# Nanobody variants against a gammaproteobacterial DNA repair protein

The starting design is a 122-residue nanobody set against a largely helical patch on a DNA repair protein from Gammaproteobacteria. All structures and binding effects here are model predictions, not experimental findings.

Target: MESQLTASEVFSNPTTVKQYCQLQISLERDEHFCCLFLNTRHSLISFERLFRGTVDGASVYPRVVVRRCLELNASAVIFTHNHPSGIAEPSRDDATITRRLKDALALIDVRVLDHIVVGTGGTTSMAEQGLL

Starting design: QVQLVESGGGLVQPGGSLRLSCAASGFIELVASMGWYRQAPGKQRELVARFILRKPPKYADSVKGRFTISGDNAKNTVYLQMNSLKPEDTAVYYCNALVIYDDPPDDLQLYWGQGTQVTVSS

Backbone model:
């Protein structure tokens, strides 16, 4: 039975967000950088896998995120990516790219609500760690 | 090379009005947003008003009802109409523009102007 949480889900509960992200990408062999695009009520507009490969400044392009936010009329986003190593600890590069994206999106009044790092057996919220 | 040039600043009495302009020149593809910020002596730079493509403008609470941001897409120019000016509006006013380019590698660019002084004093 397919979950109904993906169609009209309101992503205001951190546990729901972590579970959704884990469901989507925890088993991926490569790194995927993904975005949950949200409306003003924090309901999911779209979940999109935007970049593939090592998450850093050379492989994640803020212009792609900004353009999609404008196209979808998103009001907020949640980022997520997996670590194929299985370690859900955010890296220095993860924090750097998250700050760059947050700064760019602020210029179009789109809030970054969280960045969820997905490992083999767990997830880490960068917002809960004060890394946002 | 893209340049933003602010103009229209000056000295005005309390209650007066000024209209600032910010003109962008150079190679510009898609302007995602243009904004006005201000910095008073000893204070941090703060947002005044922001124009965002296909969204309503955003204003700082301190200027709502007194300031109006507008744009002329054909001229790549944004304006800030400032009415009912108060001494606390005294600052250097800066514009910025966030521009999206289609060609790589680093094609999202934020440009800043050099600023224009607004002084509200009797």
């Amino acid at each position: 039975m397919e979950s109904q949480l993906t169609a009209s889900e309101v992503f205001s509960n951190p546990t729901t967000v972590k579970q959704y992200c884990q469901l989507q990408i925890s088993l991926e062999r490569d790194e995927h950088f993904c975005c949950l695009f949200l409306n003003t009520r924090h309901s999911l507009i779209s979940f999109e896998r935007l970049f593939r490969g090592t998450v850093d400044g050379a492989s994640v392009y803020p212009r792609v995120v900004v353009r999609r936010c404008l196209e979808l009329n998103a009001s907020a986003v949640i980022f997520t990516h997996n670590h194929p190593s299985g370690i859900a600890e955010p890296s220095r590069d993860d924090a750097t790219i998250t700050r760059r994206l947050k700064d760019a999106l602020a210029l179009i009044d789109v809030r970054v609500l969280d960045h969820i790092v997905v490992g083999t057996g767990g997830t880490t919220s960068m917002a809960e760690q004060g890394l946002l | 090379q893209v340049q933003l040039v602010e103009s229209g600043g000056g000295l005005v009495q309390p209650g007066g009005s000024l209209r600032l302009s910010c003109a962008a020149s150079g190679f510009i593809e898609l302007v995602a947003s243009m904004g006005w910020y201000r910095q008073a002596p000893g204070k941090q730079r703060e947002l005044v008003a922001r124009f965002i493509l296909r969204k309503p403008p955003k204003y700082a609470d301190s200027v709502k009802g007194r300031f109006t941001i507008s744009g002329d897409n054909a001229k790549n120019t944004v304006y800030l109409q400032m009415n009912s000016l108060k001494p606390e509006d005294t600052a250097v006013y800066y514009c910025n523009a966030l521009v999206i380019y289609d060609d790589p590698p680093d094609d999202l660019q934020l440009y800043w102007g050099q600023g224009t002084q607004v002084t509200v004093s009797s």

Numbering is sequential along each chain, not an antibody scheme. The binder's CDR1 and CDR2 loops meet the target around Leu107, Ile108 and Asp109, while CDR3 reaches Leu107 and the helix bearing Arg63, Val66 and Arg67. Each variant modifies the working design, the best so far, and is compared with it.

## Proline 105 to tryptophan

Pro105, in CDR3, has no steady target contact. For this binder, the replacement is predicted to hinder binding. Tryptophan finds no partner either; losing proline's rigidity may unsettle the loop.

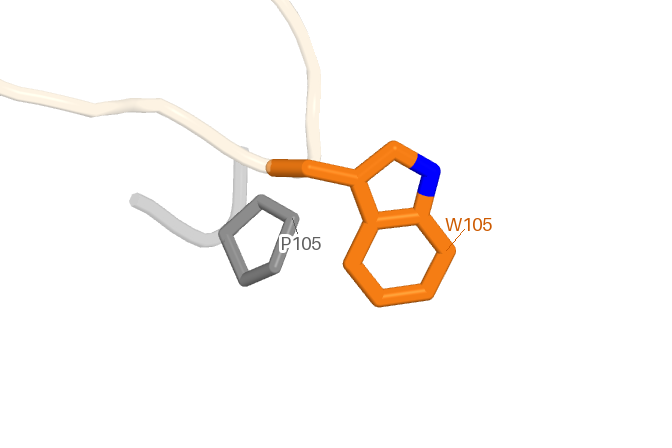
Proline 105 (gray) to tryptophan (orange), old binder overlaid on the new pose, with no target residue (otherwise blue) near enough to draw. The close-ups each come from a single predicted structure, whose polar contacts are dashed; only those that persist from model to model count as bonds in the text.

## Tyrosine 101 to methionine

Tyr101, in CDR3, grazes the target's Arg63. The computed annotation is that methionine binds the target about equally well. It makes no steady contact, and shifts elsewhere may cancel: the target's Arg67, for example, trades binder Asp102 for Glu29. Tyrosine stays.

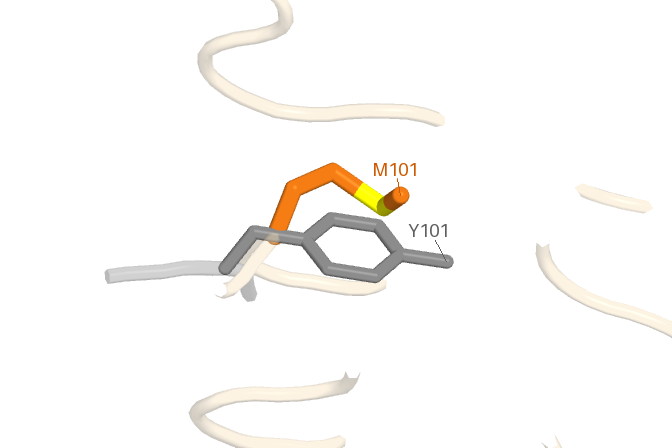
Tyrosine 101 to methionine, with no target residue near enough to draw.

## Leucine 110 to methionine

Leu110, in CDR3, rests against the target's Leu107. It would seem that methionine leaves predicted affinity lower. It still reaches Leu107, but binder Ser33 and Arg50 lose their hold there, suggesting that branched leucine seats this patch better.

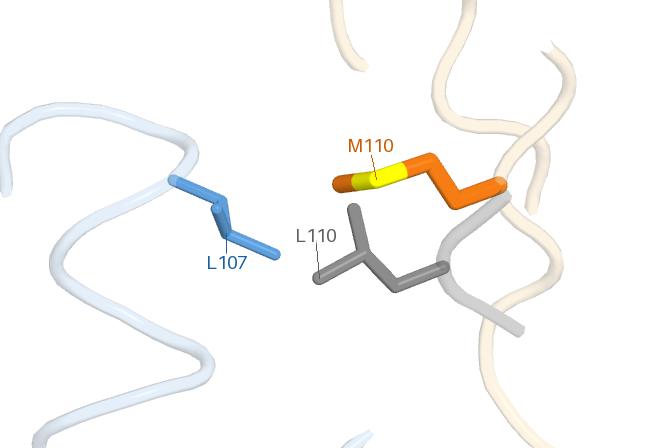
Leucine 110 to methionine, beside target Leu107.

## Isoleucine 52 to leucine, lysine 55 to threonine, leucine 108 to aspartate

In CDR2, Ile52 contacts target Ile108 and Asp109, and Lys55 hydrogen-bonds to the backbone of target Ala74 and Ile108. CDR3's Leu108 covers target Pro62, Arg63 and Val66. Together, the replacements are predicted to hinder binding severely. No reliable pose emerges; threonine may be too short for lysine's bonds, but its share is unknown.

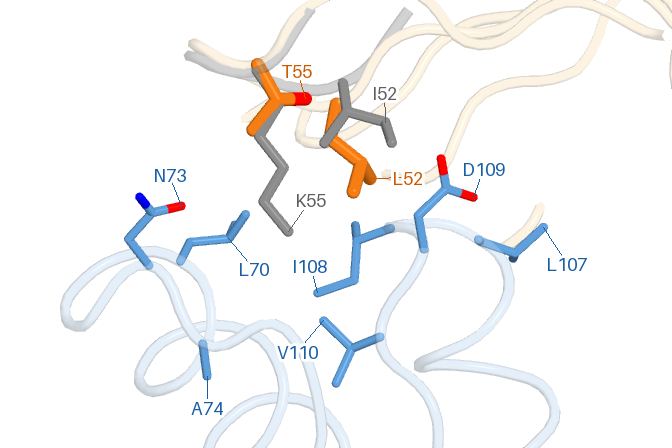
Isoleucine 52 to leucine and lysine 55 to threonine, overlaid on the earlier pose near target Ala74, Ile108 and Asp109.

## Lysine 55 to arginine, isoleucine 100 to leucine

Lys55 bonds to the target backbone, while CDR3's Ile100 only brushes target Val66, Arg67 and Leu70. The pair is predicted to bind the target better and enters the working design. Arg55 keeps lysine's bonds, Leu100 settles against Val66 and Arg67, and binder Tyr101 gains a backbone hydrogen bond to Arg63. Leucine's shape may fit the helix better, though neither replacement is tested alone.

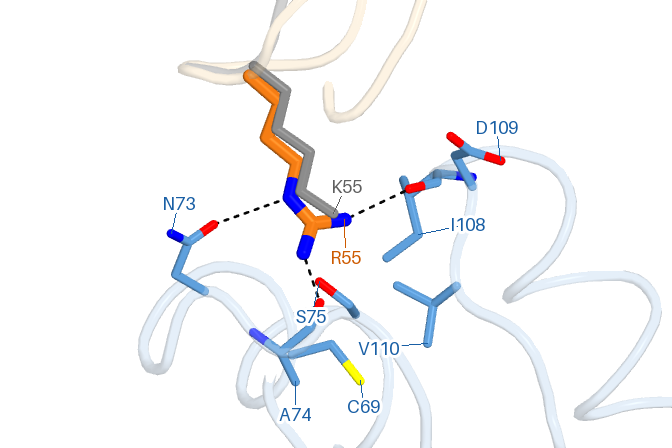
Lysine 55 to arginine, near target Ala74 and Ile108.

## Leucine 98 to phenylalanine

Leu98, in CDR3, touches the target's Leu107. Phenylalanine would seem to leave predicted affinity higher, and it is carried forward. The ring reaches target Val66, Ala104 and Ile108 as well, probably filling hydrophobic space that leucine leaves open.

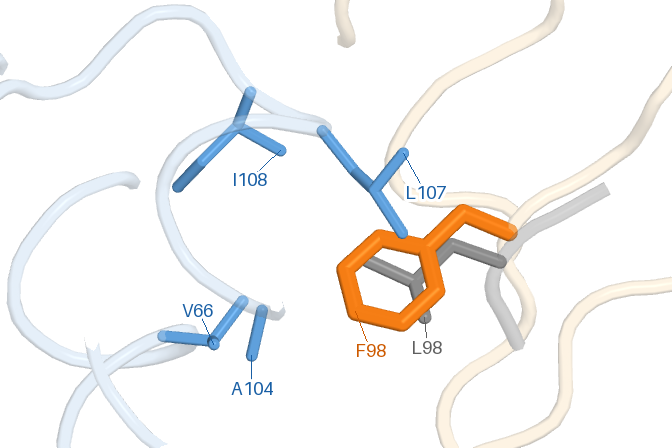
Leucine 98 to phenylalanine, among target Val66, Ala104, Leu107 and Ile108.

## Proline 104 to glutamate

Pro104, in CDR3, skims the target's Arg63. For this binder, glutamate hinders predicted binding and is not kept. It gains a backbone hydrogen bond to Arg63 but no salt bridge, perhaps too little to repay added loop flexibility.

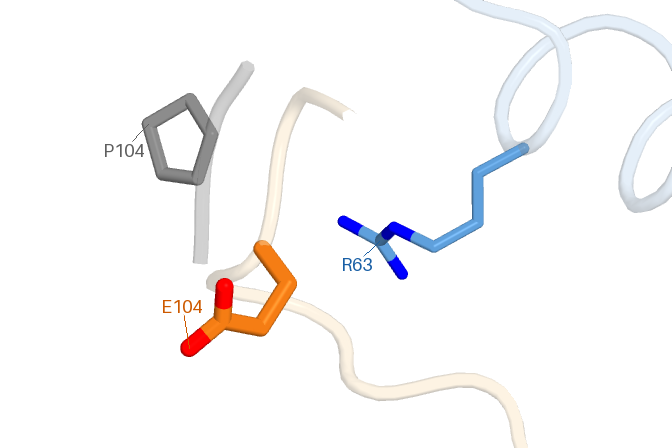
Proline 104 to glutamate, beside target Arg63.

## Serine 33 to tyrosine, leucine 53 to methionine, leucine 108 to tyrosine

CDR1's Ser33 hydrogen-bonds to the backbone of target Leu107, CDR2's Leu53 grazes target Leu70, and Leu108 lies against target Pro62 and Arg63. The model has this variant binding far worse. Met53 gains packing against Leu70, but Tyr108 finds no steady partner and Tyr33 loses serine's bond. Binder Arg50 and Leu110 also leave Leu107, possibly crowded out by Tyr33.

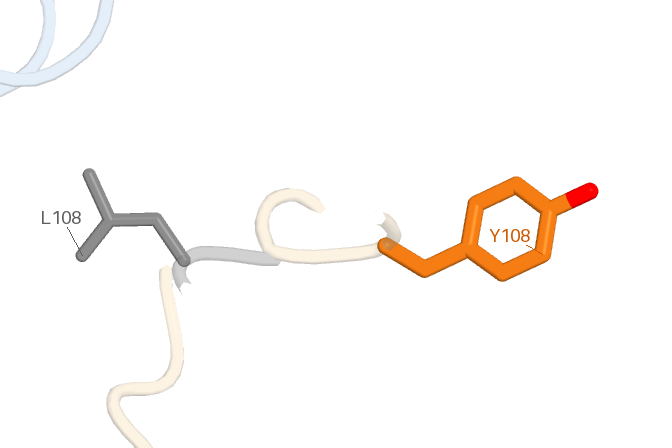
Leucine 108 to tyrosine, old binder overlaid on the new pose, with no target residue near enough to draw.

## Arginine 55 to proline, lysine 58 to phenylalanine, tyrosine 101 to lysine

Arg55 bonds to the backbone of target Ala74, CDR2's Lys58 pairs with target Asp109, and Tyr101 makes a backbone bond to target Arg63. The replacements leave predicted affinity much lower. The pose is uncertain, plausibly because proline donates no hydrogen bond and phenylalanine forms no salt bridge.

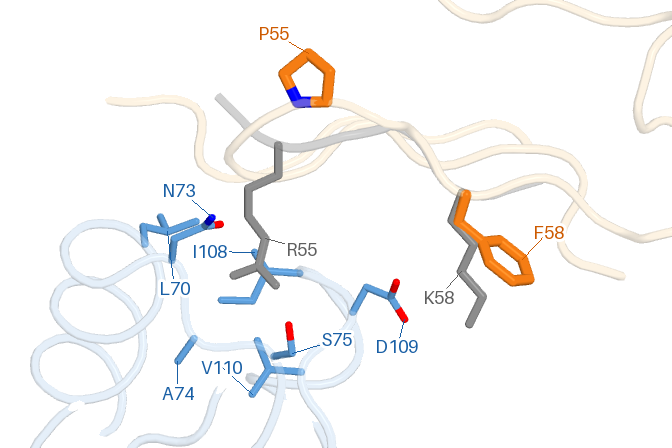
Arginine 55 to proline and lysine 58 to phenylalanine, overlaid on the earlier pose near target Ala74 and Asp109.

## Serine 33 to threonine, aspartate 102 to glycine

Ser33 bonds to target Leu107, and CDR3's Asp102 forms a salt bridge with target Arg67. For this binder, the pair greatly hinders modelled binding. Both interactions vanish, and either loss could matter. Binder Glu29 picks up Arg67, apparently without making up the difference.

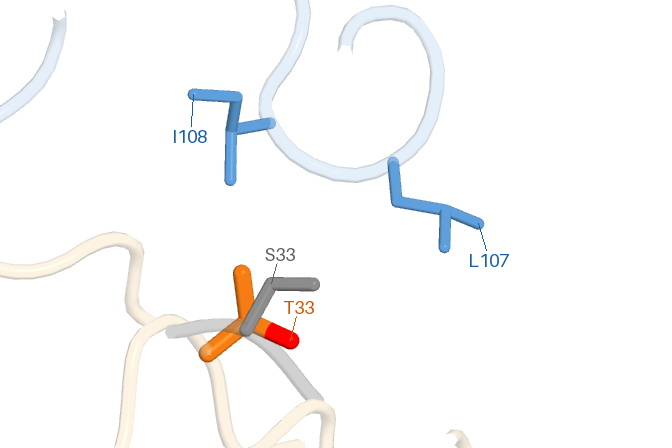
Serine 33 to threonine, beside target Leu107 and Ile108.

## Alanine 32 to glycine, serine 33 to threonine, aspartate 102 to arginine

CDR1's Ala32 brushes target Leu70 and Ile108, while Ser33 and Asp102 hold target Leu107 and Arg67. The computed annotation is far worse binding. No dependable pose results. Arg102 might repel Arg67, though the CDR1 replacements could also contribute.

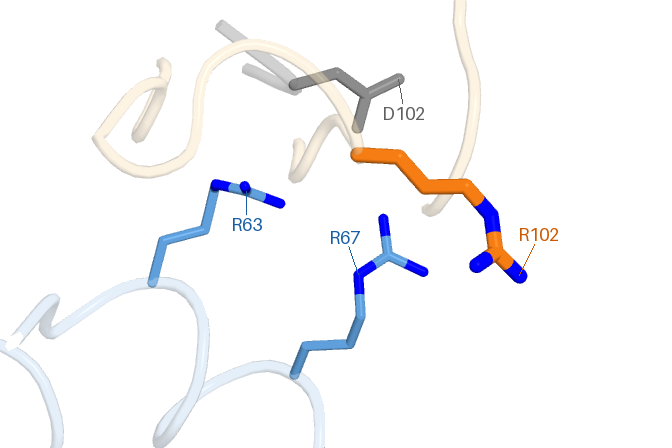
Aspartate 102 to arginine, near target Arg63 and Arg67.

## Isoleucine 52 to leucine, proline 105 to phenylalanine

Ile52 sits against target Ile108 and Asp109; Pro105 has no steady partner. It would seem that the pair leaves predicted affinity far lower. Leu52 keeps isoleucine's partners, Phe105 finds none, and binder Phe98 slips off target Val66. These contacts hardly explain so large a drop.

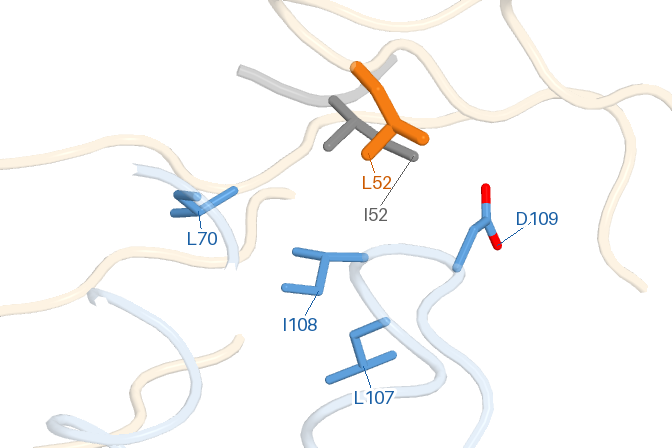
Isoleucine 52 to leucine, near target Ile108 and Asp109.

## Isoleucine 52 to tyrosine, arginine 55 to tyrosine

Ile52 and Arg55 hold CDR2 against target Ile108, Asp109 and Ala74. The replacements are predicted to hinder binding sharply. The model finds no convincing pose, perhaps because the rings cannot fit so close to the target backbone.

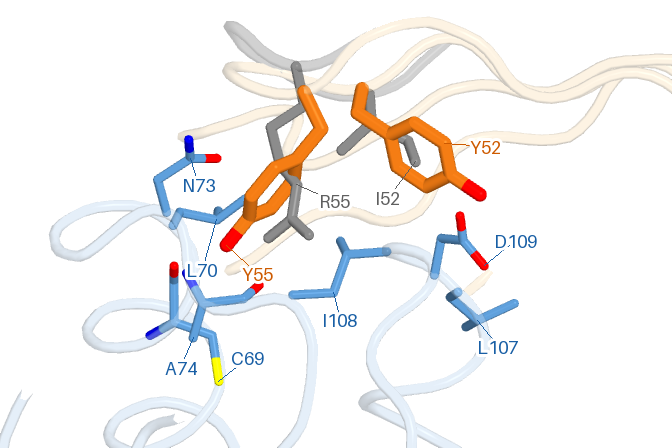
Isoleucine 52 and arginine 55 to tyrosine, overlaid on the earlier pose near target Ala74, Ile108 and Asp109.

## Leucine 53 to tyrosine

Leu53 lightly touches the target's Leu70. Tyrosine is predicted to make the nanobody bind worse. The ring packs against Leu70 and binder Arg50 gains a salt bridge with target Asp109, so the contacts leave the decline unexplained.

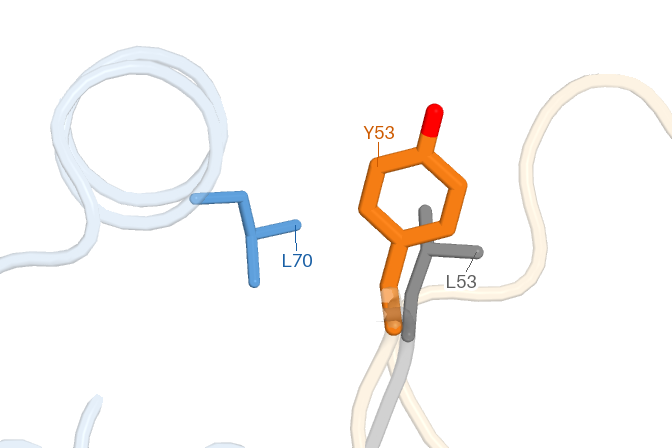
Leucine 53 to tyrosine, beside target Leu70.

## Phenylalanine 98 to isoleucine, leucine 100 to threonine, leucine 108 to phenylalanine

Phe98 occupies the hydrophobic patch around target Leu107, while Leu100 and Leu108 line the target helix from Pro62 to Arg67. Expected affinity ends up much lower. No trustworthy pose forms; the smaller residues at 98 and 100 may give up too much nonpolar contact.

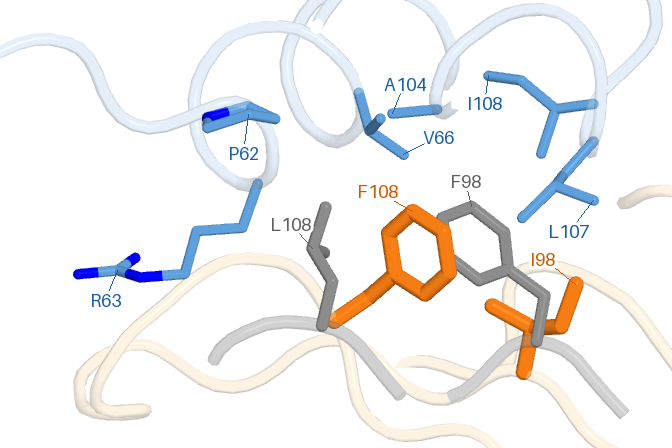
Phenylalanine 98 to isoleucine and leucine 108 to phenylalanine, near target Pro62, Val66 and Leu107.

## Arginine 50 to lysine, aspartate 102 to asparagine, aspartate 106 to arginine

CDR2's Arg50 bonds to the backbone of target Ala106 and leans on Leu107. Asp102 pairs with target Arg67, and CDR3's Asp106 contacts target Pro62. For this binder, the combination hinders predicted binding. Lys50 exchanges arginine's contacts for a salt bridge with target Asp109, Asn102 only hydrogen-bonds to Arg67, and Arg106 has no steady partner. A less acidic CDR3 probably suits this arginine-rich helix poorly.

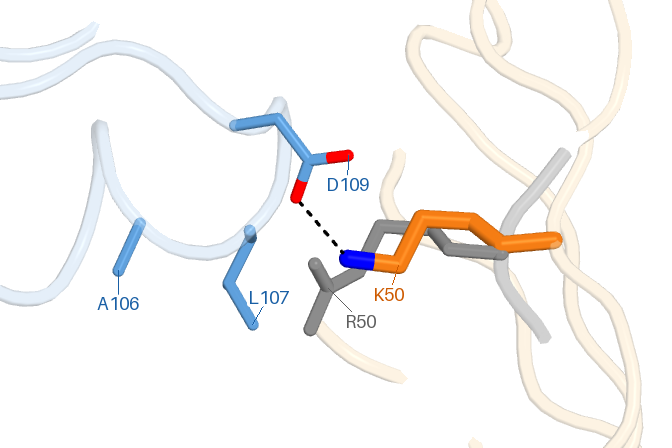
Arginine 50 to lysine, near target Ala106, Leu107 and Asp109.

## Leucine 30 to glutamate, proline 104 to glutamate, leucine 108 to alanine

CDR1's Leu30 grazes target Arg67, Pro104 skims target Arg63, and Leu108 rests on Pro62 and Arg63. The computed annotation is better binding, and all three replacements are kept. Glu30 forms a salt bridge with Arg67, Glu104 packs and hydrogen-bonds with target Tyr61, and Ala108 makes only faint contact. Since Glu104 alone fares worse, context seems to matter: alanine may let the loop resettle, or Glu30 may supply the gain.

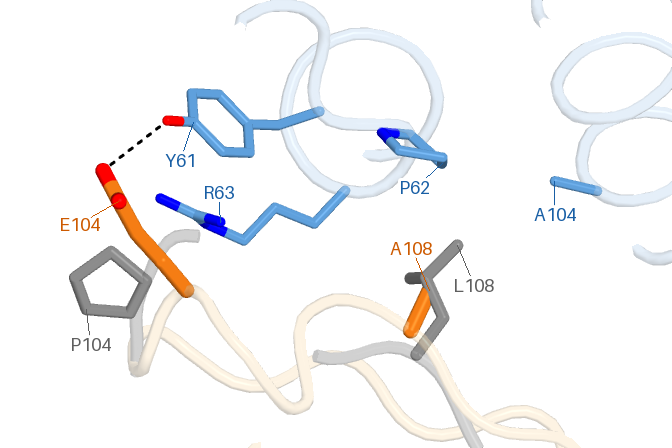
Leucine 108 to alanine and proline 104 to glutamate, near target Tyr61, Pro62 and Arg63.

## The final design and what the target favors

The best design carries Glu30, Arg55, Phe98, Leu100, Glu104 and Ala108. It is predicted to bind far better than the start, with a confidently modelled interface.

Final design: QVQLVESGGGLVQPGGSLRLSCAASGFIEEVASMGWYRQAPGKQRELVARFILRRPPKYADSVKGRFTISGDNAKNTVYLQMNSLKPEDTAVYYCNAFVLYDDEPDDAQLYWGQGTQVTVSS

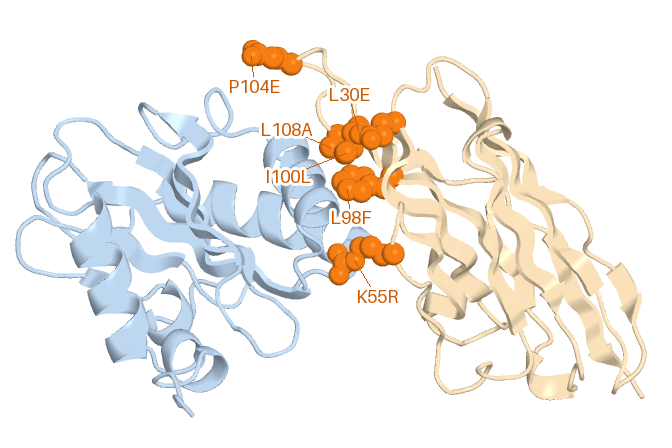
The final complex, target pale blue and binder pale orange, with side chains that differ from the start as orange spheres.

The predictions favor a hydrophobic center over target Val66, Ala104 and Leu107: an aromatic ring at binder position 98, the only gain traced to a single replacement, flanked by leucines at 100 and 110. Acidic binder residues border it, with Glu30 and Asp102 facing target Arg67, and Asp107 facing target Arg63 and Arg100. On the other side, the model favors small Ser33 and long, basic Arg50 and Arg55 for bonding to the target backbone, with Ile52 and Lys58 against target Asp109.

The predictions argue against aromatic residues at binder positions 53 and 105 and methionine at 110. On evidence from combined replacements only, they also disfavor enlarging Ser33, replacing Ile52, or removing the charge at 55 or 102.